# Substitutions in an antibody Fv designed against ThiS

Target, bacterial thiamine biosynthesis protein ThiS: MQVKLRNPKREIEMRGGKTVNRLLDDLELVRESHLVICNGTLVPGDAKLGDDDVIEIRPVISGG

Starting Fv, with heavy (HC) and light (LC) chains each numbered sequentially: VH: EVQLVQSGAEVKKPGSSVKVSCKASGGNFRDYYISWVRQAPGQGLEWMGGIIIIDGETNYAQKFQGRVTITADESTSTAYMELSSLRSEDTAVYYCARGPETNPFYLDSWGQGTLVTVSS VL: NFMLTQPHSVSESPGKTVTISCTRSSGSIGTFFVYWYQQRPGSAPTTVIYRDDKRPSGVPDRFSGSIDSSSNSASLTISGLKTEDEADYYCQSTGTYETGIVFGGGTKLTVL

The predicted pose of the binder on its target:
């Protein structure tokens, strides 16, 4: 799966077959401080992600 | 099928710059990611950087940051890599490569390579 | 930052099987895809394995890839070796803190 990150802006490739929560853990990102968008749709922590998905991870910040 | 054709071999002096071209044919050029990989004589492959054609975003390996500039011209379906402040250790074969659409991390098509020789 | 370590050279007889290892120095091999490229002398590299264990069209099924999480490594296995398999082989992967790709040091396969 292609994973798009911010702060700094970067793209990485990771193996799918995992949940959003597992992805965030693998990236050492705090779950409560990030939103995950899968193929243009906001997804919850228990959603499953596949090898071909395009993932965007955004920080949750006030005013944003 | 995608084909990548690179510019010819070059001989350069230390301190100069080189600009290598990579012309793509087949497929839709603006959907590509183009990477540049070099190989010094008798050495392994070394990724230099790449460009997302559709939005012009570039990523450079830290080793080359500040010396490499990767650009593209959609009207000619051509990518370019320019390396400045050349040294003898920059003598290498320079490859362009592309991944399947929207993937800079898998290099499924390679150019023929361009030998750049840096000699005093 | 991480490195991919491969043996410098391997050799085996025609018809036999060889395995080339690719060991990741930091981070889990299981988190990121591994790719394998073949390079014959004087030629550009070509892909023989993508996404750990998949073959591109035209690559014979005697080429296979695998991941071993316990040794933090990937392997390229070539069975039924042919003299045309004599080449350099590179593994490739990525990480969470690097933009772009990292190649292994390469392995020279000699078929005697």
């Amino acid at each position: 799966m292609q994973v798009k990150l911010r702060n700094p802006k970067r793209e990485i490739e990771m193996r799918g077959g995992k949940t959003v929560n597992r992805l965030l853990d693998d990236l050492e990102l705090v779950r409560e401080s990030h939103l995950v968008i899968c193929n243009g749709t906001l997804v919850p922590g228990d959603a499953k992600l596949g090898d071909d998905d395009v993932i965007e991870i955004r920080p949750v910040i006030s005013g944003g | 099928e995608v084909q990548l054709v690179q510019s010819g071999a070059e001989v350069k002096k230390p301190g100069s710059s080189v600009k290598v071209s990579c012309k793509a044919s087949g497929g839709n050029f603006r959907d590509y990611y183009i990477s540049w990989v070099r190989q010094a004589p008798g050495q392994g492959l070394e990724w230099m950087g790449g460009i997302i054609i559709i939005d012009g975003e570039t990523n450079y390996a830290q080793k080359f940051q500040g010396r490499v500039t990767i650009t593209a011209d959609e009207s000619t379906s051509t990518a370019y890599m320019e390396l400045s402040s050349l040294r003898s250790e920059d003598t290498a074969v320079y490859y362009c490569a592309r991944g399947p659409e929207t993937n800079p991390f898998y290099l499924d098509s390679w150019g023929q390579g361009t030998l750049v020789t840096v000699s005093s | 930052n991480f490195m991919l370590t491969q043996p410098h050279s391997v050799s085996e007889s025609p018809g036999k099987t060889v395995t080339i290892s690719c060991t990741r120095s930091s981070g889990s091999i299981g988190t990121f895809f591994v790719y394998w490229y073949q390079q014959r002398p004087g030629s550009a590299p070509t892909t023989v394995i993508y996404r750990d264990d998949k073959r591109p069209s035209g690559v014979p099924d005697r080429f296979s890839g695998s991941i071993d999480s316990s040794s933090n490594s990937a392997s390229l296995t070539i069975s039924g070796l042919k003299t045309e398999d004599e080449a350099d082989y590179y593994c490739q992967s990525t990480g969470t803190y690097e933009t772009g790709i990292v190649f292994g040091g390469g392995t020279k396969l000699t078929v005697l």

All structures and binding changes were computed rather than measured.

## LC F33->R + D52->Y + Y97->N

In the starting design, the initial template, LC F33 lay against target E13, M14, R15 and D51, LC D52 salt-bridged target R15, and LC Y97 grazed target E28. Judged against the template, this variant had greatly diminished predicted binding. It could not be placed reliably, perhaps because it removed an aromatic surface and a charge pair together.

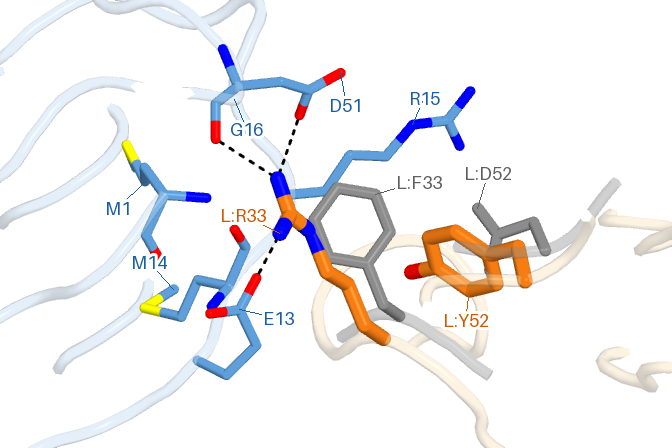
LC F33->R + D52->Y (old side chains gray, new orange) near target E13, M14, R15 and D51 (blue). In every panel, a dashed line is a polar contact in that particular model; the text goes by what most predictions agree on, which may be fewer bonds.

## HC T102->V + LC F33->T + LC D52->L

The same LC F33 and D52 were replaced alongside HC T102, which brushed target Q2. In our computational screen, the combination was predicted to weaken binding sharply. No dependable pose emerged; the lost ring and acid were again plausible causes, though inseparable here.

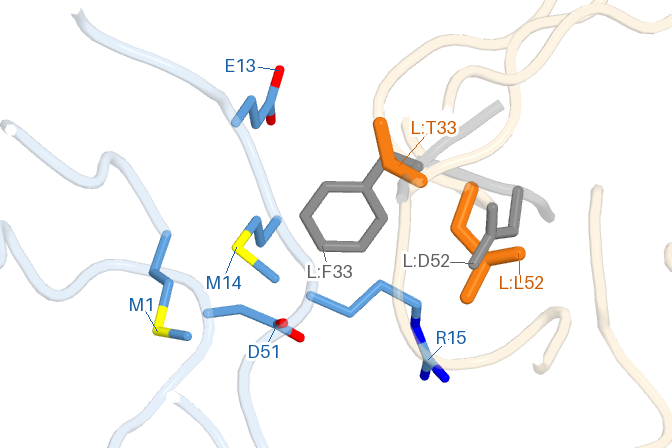
LC F33->T + D52->L near target E13, M14, R15 and D51.

## LC F32->S

LC F32, in CDR-L1, rested on target M14 and hydrogen-bonded through its backbone to target R15. The model suggested that serine loosened binding. The pose was uncertain, but serine was probably too small and polar to cover the methionine.

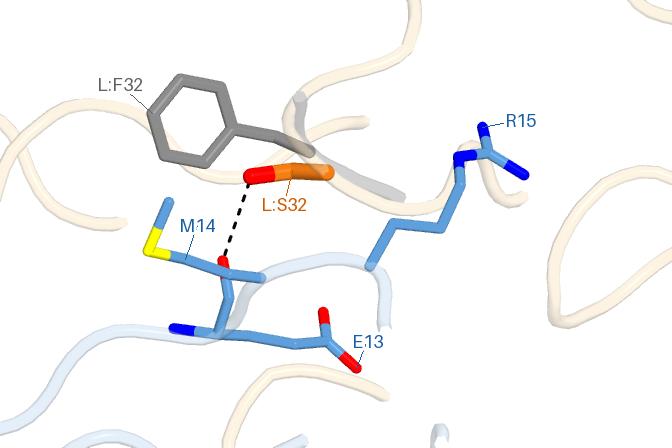
LC F32->S near target E13, M14 and R15.

## LC T31->V

LC T31 shared a backbone-to-backbone hydrogen bond with target R15. Relative to the template, valine conferred no appreciable change in predicted binding and was not retained. The bond persisted, as expected of a contact that uses neither side chain.

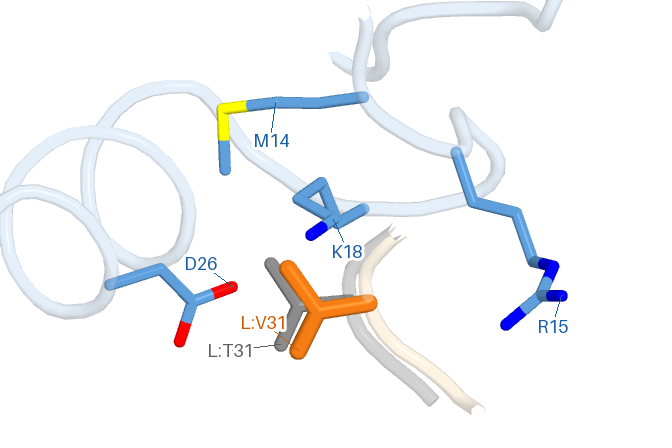
LC T31->V near target M14, R15, K18 and D26.

## LC Y35->G

LC Y35 leaned on target E13 and hydrogen-bonded to it. Glycine was predicted to weaken binding. No reliable complex resulted, probably because both the ring and the hydroxyl that accommodated the glutamate were gone.

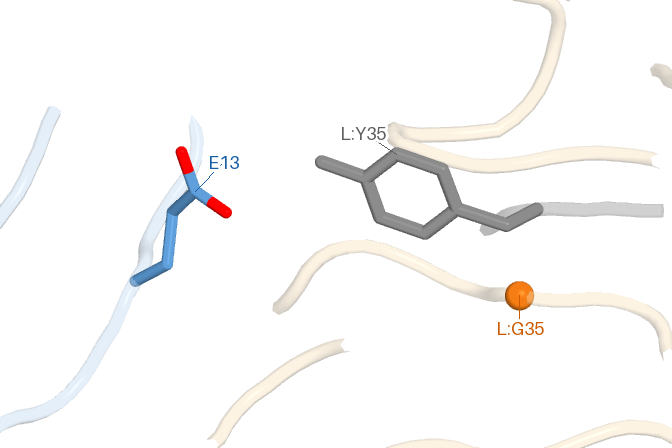
LC Y35->G beside target E13.

## HC Y33->D

HC Y33, in CDR-H1, had no consistent target contact. The modeled complex suggested that aspartate left binding about the same, and the template was kept. The new acid sat near like-charged target E11, and LC T94 lost its packing on target E13. Possibly in compensation, LC T31 reached target D26 and LC R51 salt-bridged target E13.

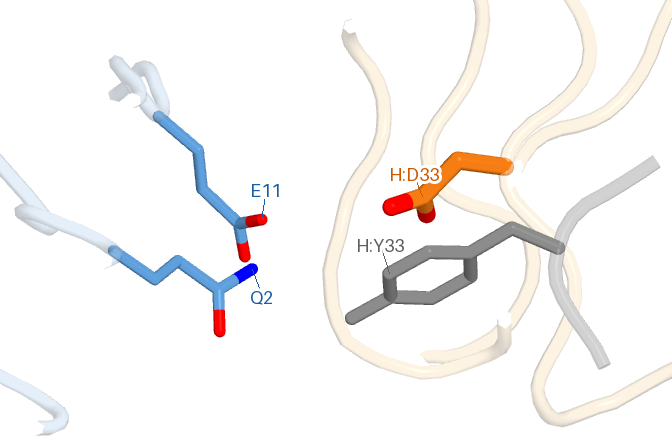
HC Y33->D near target Q2 and E11.

## LC F33->N

Here the CDR-L1 ring spanning target E13, M14, R15 and D51 was replaced alone. Judged against the template, asparagine diminished predicted binding. Its contacts could not be assigned, but a small amide was likely a poor replacement for that broad surface.

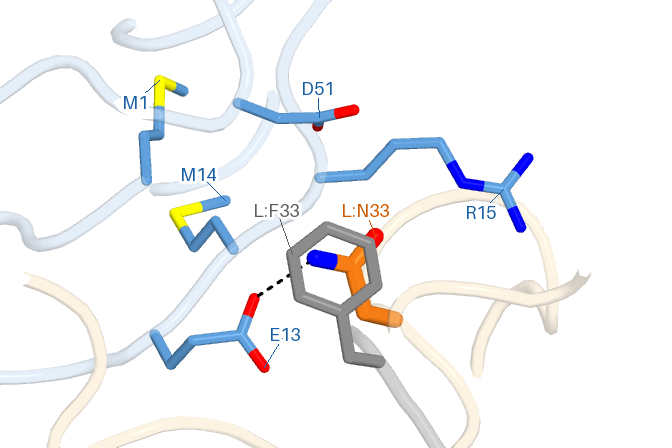
LC F33->N near target E13, M14, R15 and D51.

## LC T31->L

LC T31, bonded to the target R15 backbone, became leucine. In our screen, this was predicted to strengthen binding, and the variant became the template. Leucine kept the bond and packed against target D26, while LC R51 gained a salt bridge to target E13. Its longer reach than valine may have helped, although both added contacts had also appeared in the neutral HC Y33->D variant.

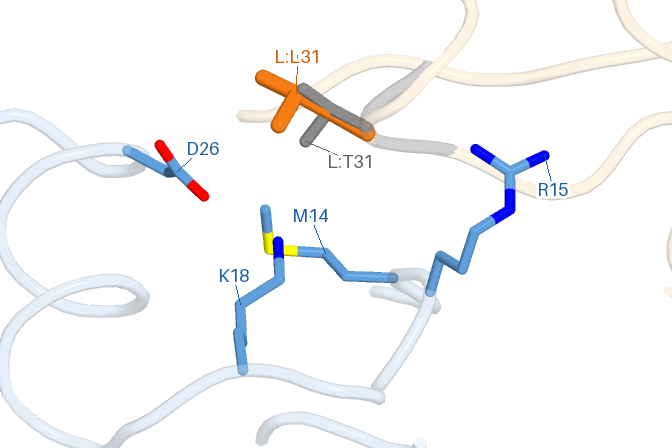
LC T31->L near target M14, R15, K18 and D26.

## LC L31->W + T94->A + G95->W

LC L31 contacted target R15 and D26; in CDR-L3, T94 and G95 skimmed target E13 and I12, respectively. The model suggested that these substitutions loosened binding greatly. No trustworthy pose was found, possibly because two tryptophans overcrowded the interface.

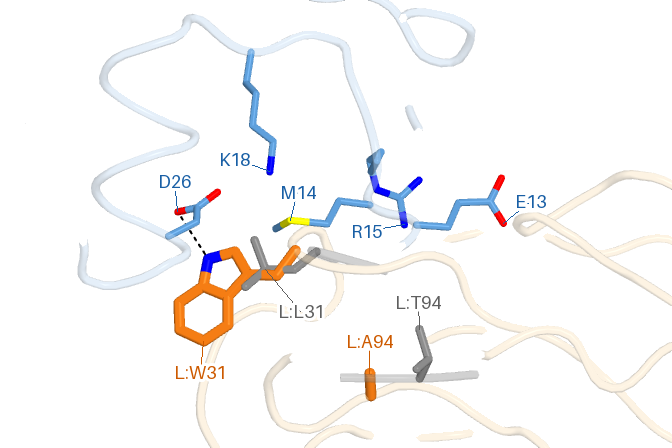
LC L31->W + T94->A near target E13, M14, R15 and D26.

## LC G30->E

The LC G30 backbone hydrogen-bonded to target R15. Compared with the template, glutamate conferred improved predicted binding and was carried forward. It made only the same bond, so direct contacts did not explain the gain; longer-range attraction to the arginine was one possibility.

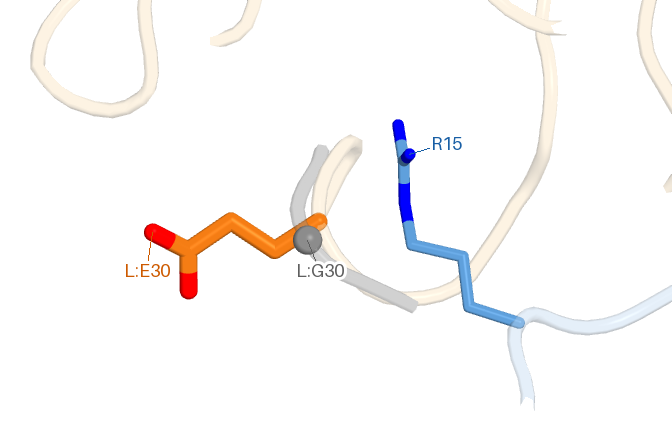
LC G30->E beside target R15.

## LC T94->S

In this template, LC T94 hydrogen-bonded to the target E13 backbone. Serine was predicted to leave binding essentially unchanged and was not adopted. It kept that bond and packed against target E13, while LC I29 lost a backbone bond to target R15. Either hydroxyl side chain apparently sufficed.

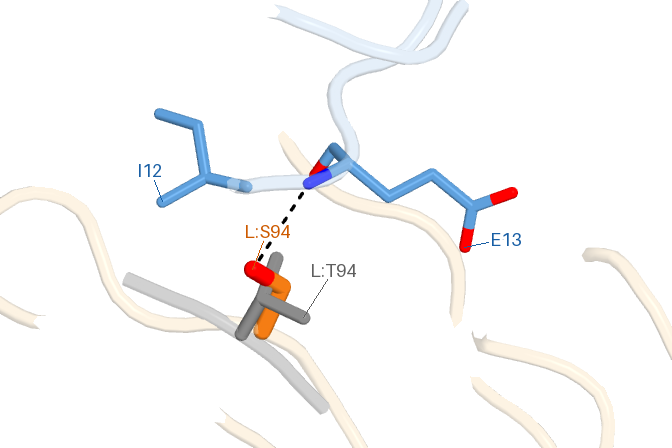
LC T94->S near target I12 and E13.

## HC E101->L + HC P104->I + LC T96->I

In CDR-H3, E101 had no stable contact and P104 rested on target Q2; LC T96 touched target L27 and bonded through its backbone to target R10. The modeled complex suggested that the combination tightened binding, and it became the template. HC L101 grazed target Q2, while HC I104 packed against target Q2 and E11 and made a backbone hydrogen bond to the former. LC I96 kept threonine's contacts. Replacing proline frees a backbone NH, which may have helped, but no substitution was isolated.

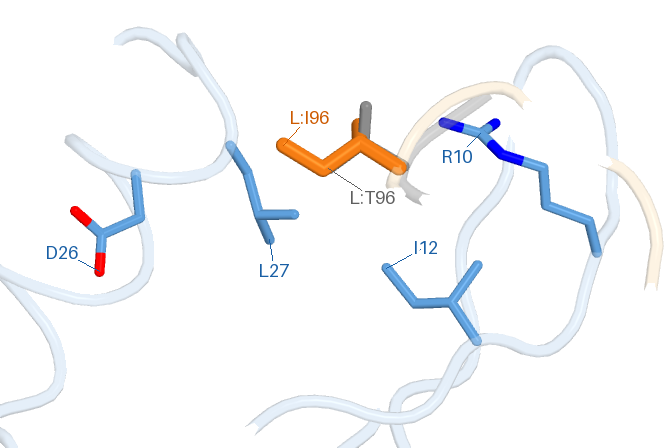
LC T96->I near target R10, I12, D26 and L27.

## LC F32->W + Y97->F

LC F32 contacted target M14 and R15, and LC Y97 now hydrogen-bonded to target E28. Judged against the template, the pair diminished predicted binding. Tryptophan additionally reached target I12 and E13, but LC F97 lost target E28, and LC Y35, R51 and T94 each lost an interaction with target E13. The bulkier ring, the missing hydroxyl or both could have been responsible.

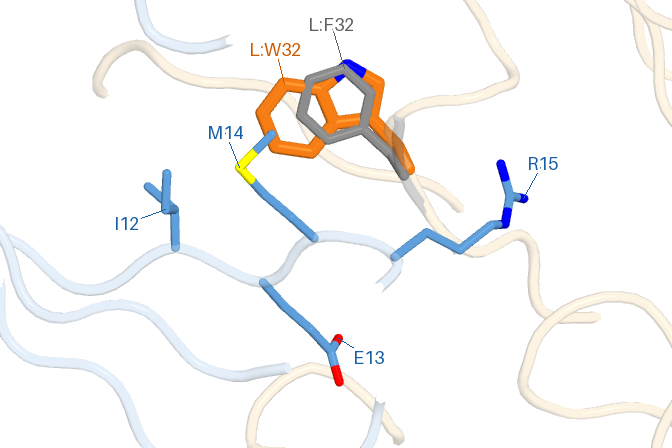
LC F32->W near target I12, E13, M14 and R15.

## HC T102->Y + LC T94->S

HC T102 lightly touched target Q2, and LC T94 bonded to the target E13 backbone. Our screen predicted stronger binding, and both substitutions entered the template. Tyrosine still only brushed target Q2, while serine kept the bond and added packing on target E13. HC T58 and N59 gained hydrogen bonds to target K9 and E11, respectively, and HC F105 reached target Q2. Since serine alone had been neutral earlier, tyrosine or the pairing may have resettled the heavy chain.

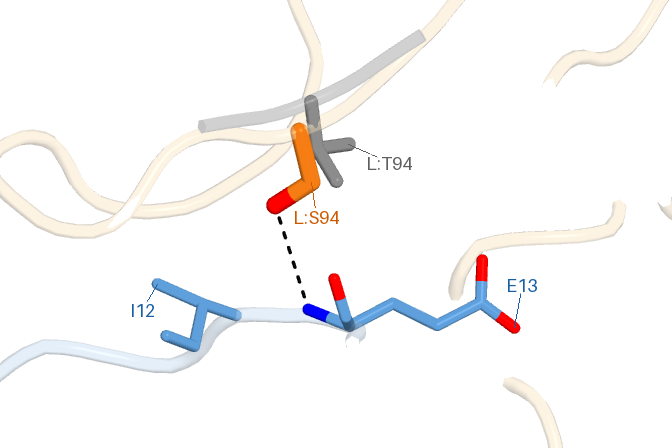
LC T94->S beside target I12 and E13.

## LC F33->E

LC F33 still covered target E13, M14, R15 and D51. The model suggested that glutamate loosened binding greatly. No reliable pose was obtained; beyond losing the ring, the variant probably suffered repulsion from target E13 and D51.

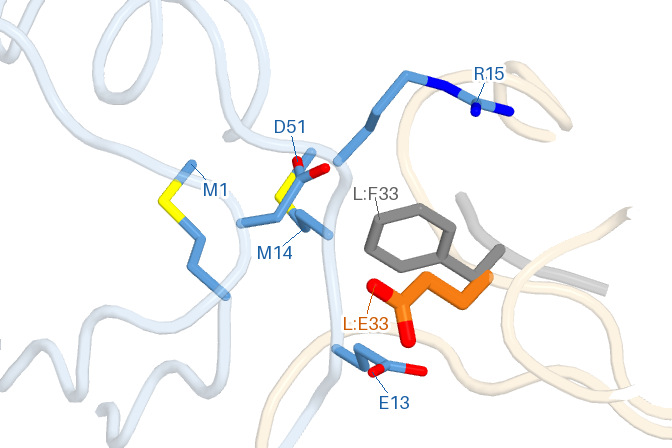
LC F33->E, superimposed on the template's pose, near target E13, M14, R15 and D51.

## LC I96->Q

LC I96 nestled among target I12, M14, L27 and E28, with a backbone bond to target R10. Relative to the template, glutamine diminished predicted binding. It kept the bond but packed only against target L27, and CDR-H2 lost contacts with target K4 and K9. A polar amide likely suited this largely hydrophobic patch poorly.

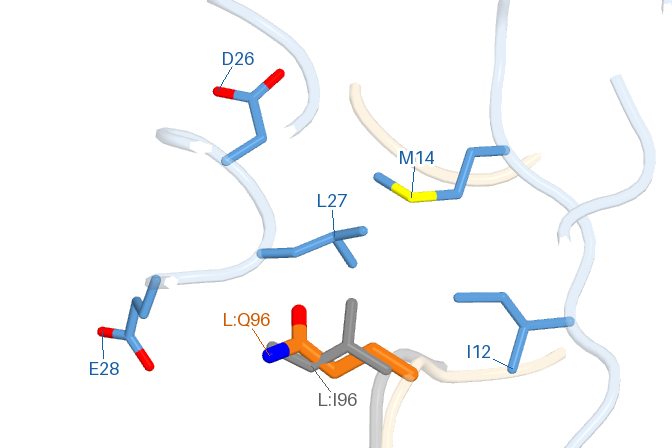
LC I96->Q near target I12, M14, L27 and E28.

## HC L101->E + LC E30->G + LC L31->I

HC L101 made a backbone bond to target Q2, as LC E30 and L31 did to target R15; LC L31 also lay against target M14 and D26. The combination was predicted to weaken binding markedly. Both LC backbone bonds survived, but HC E101 lost target Q2, LC I31 lost target M14, and CDR-H2 lost polar contacts with target K4, K9 and E11. Undoing the favorable LC G30->E probably contributed, though its share was unknown.

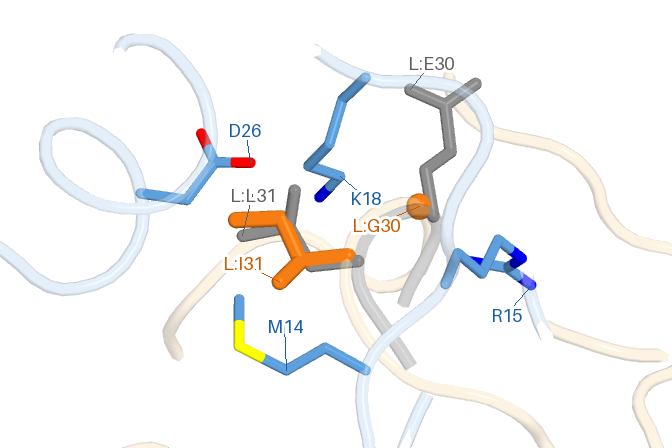
LC L31->I + E30->G near target M14, R15, K18 and D26.

## Accumulated substitutions and target preferences

The best design carried HC E101->L + T102->Y + P104->I and LC G30->E + T31->L + T94->S + T96->I. It had a confidently modeled interface and was predicted to bind far better than the starting Fv.

Its sequence: VH: EVQLVQSGAEVKKPGSSVKVSCKASGGNFRDYYISWVRQAPGQGLEWMGGIIIIDGETNYAQKFQGRVTITADESTSTAYMELSSLRSEDTAVYYCARGPLYNIFYLDSWGQGTLVTVSS VL: NFMLTQPHSVSESPGKTVTISCTRSSGSIELFFVYWYQQRPGSAPTTVIYRDDKRPSGVPDRFSGSIDSSSNSASLTISGLKTEDEADYYCQSSGIYETGIVFGGGTKLTVL

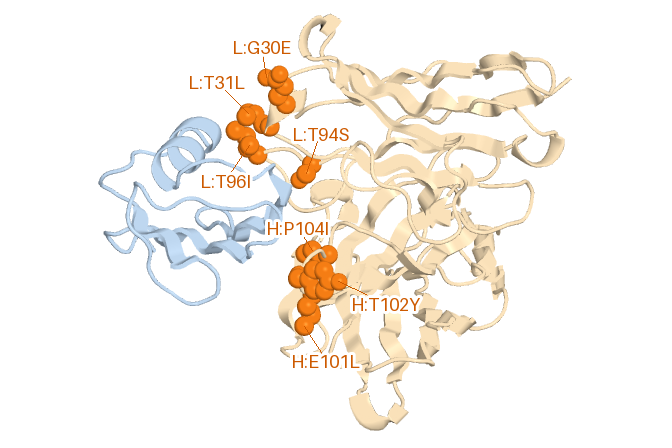
The whole complex, with ThiS pale blue, the Fv pale orange and side chains differing from the start as orange spheres.

The predictions favored an aromatic light-chain surface over target E13, M14 and R15: phenylalanine at LC 32 and 33 and tyrosine at LC 35. Complementary charges bordered it, with LC R51 meeting target E13 and D52, and LC D52 meeting target R15, though neither was tested alone. The model also preferred glutamate at LC 30, leucine at LC 31, and isoleucine over glutamine at LC 96; serine or threonine served at LC 94. Hydrophobic CDR-H3 residues near target Q2 and E11 were favored, but only as parts of combinations.

The predictions argued against small or polar replacements for the CDR-L1 aromatics, especially an acid at LC 33. Less certainly, they also disfavored tryptophans in the light-chain contact loops, which appeared only alongside other substitutions.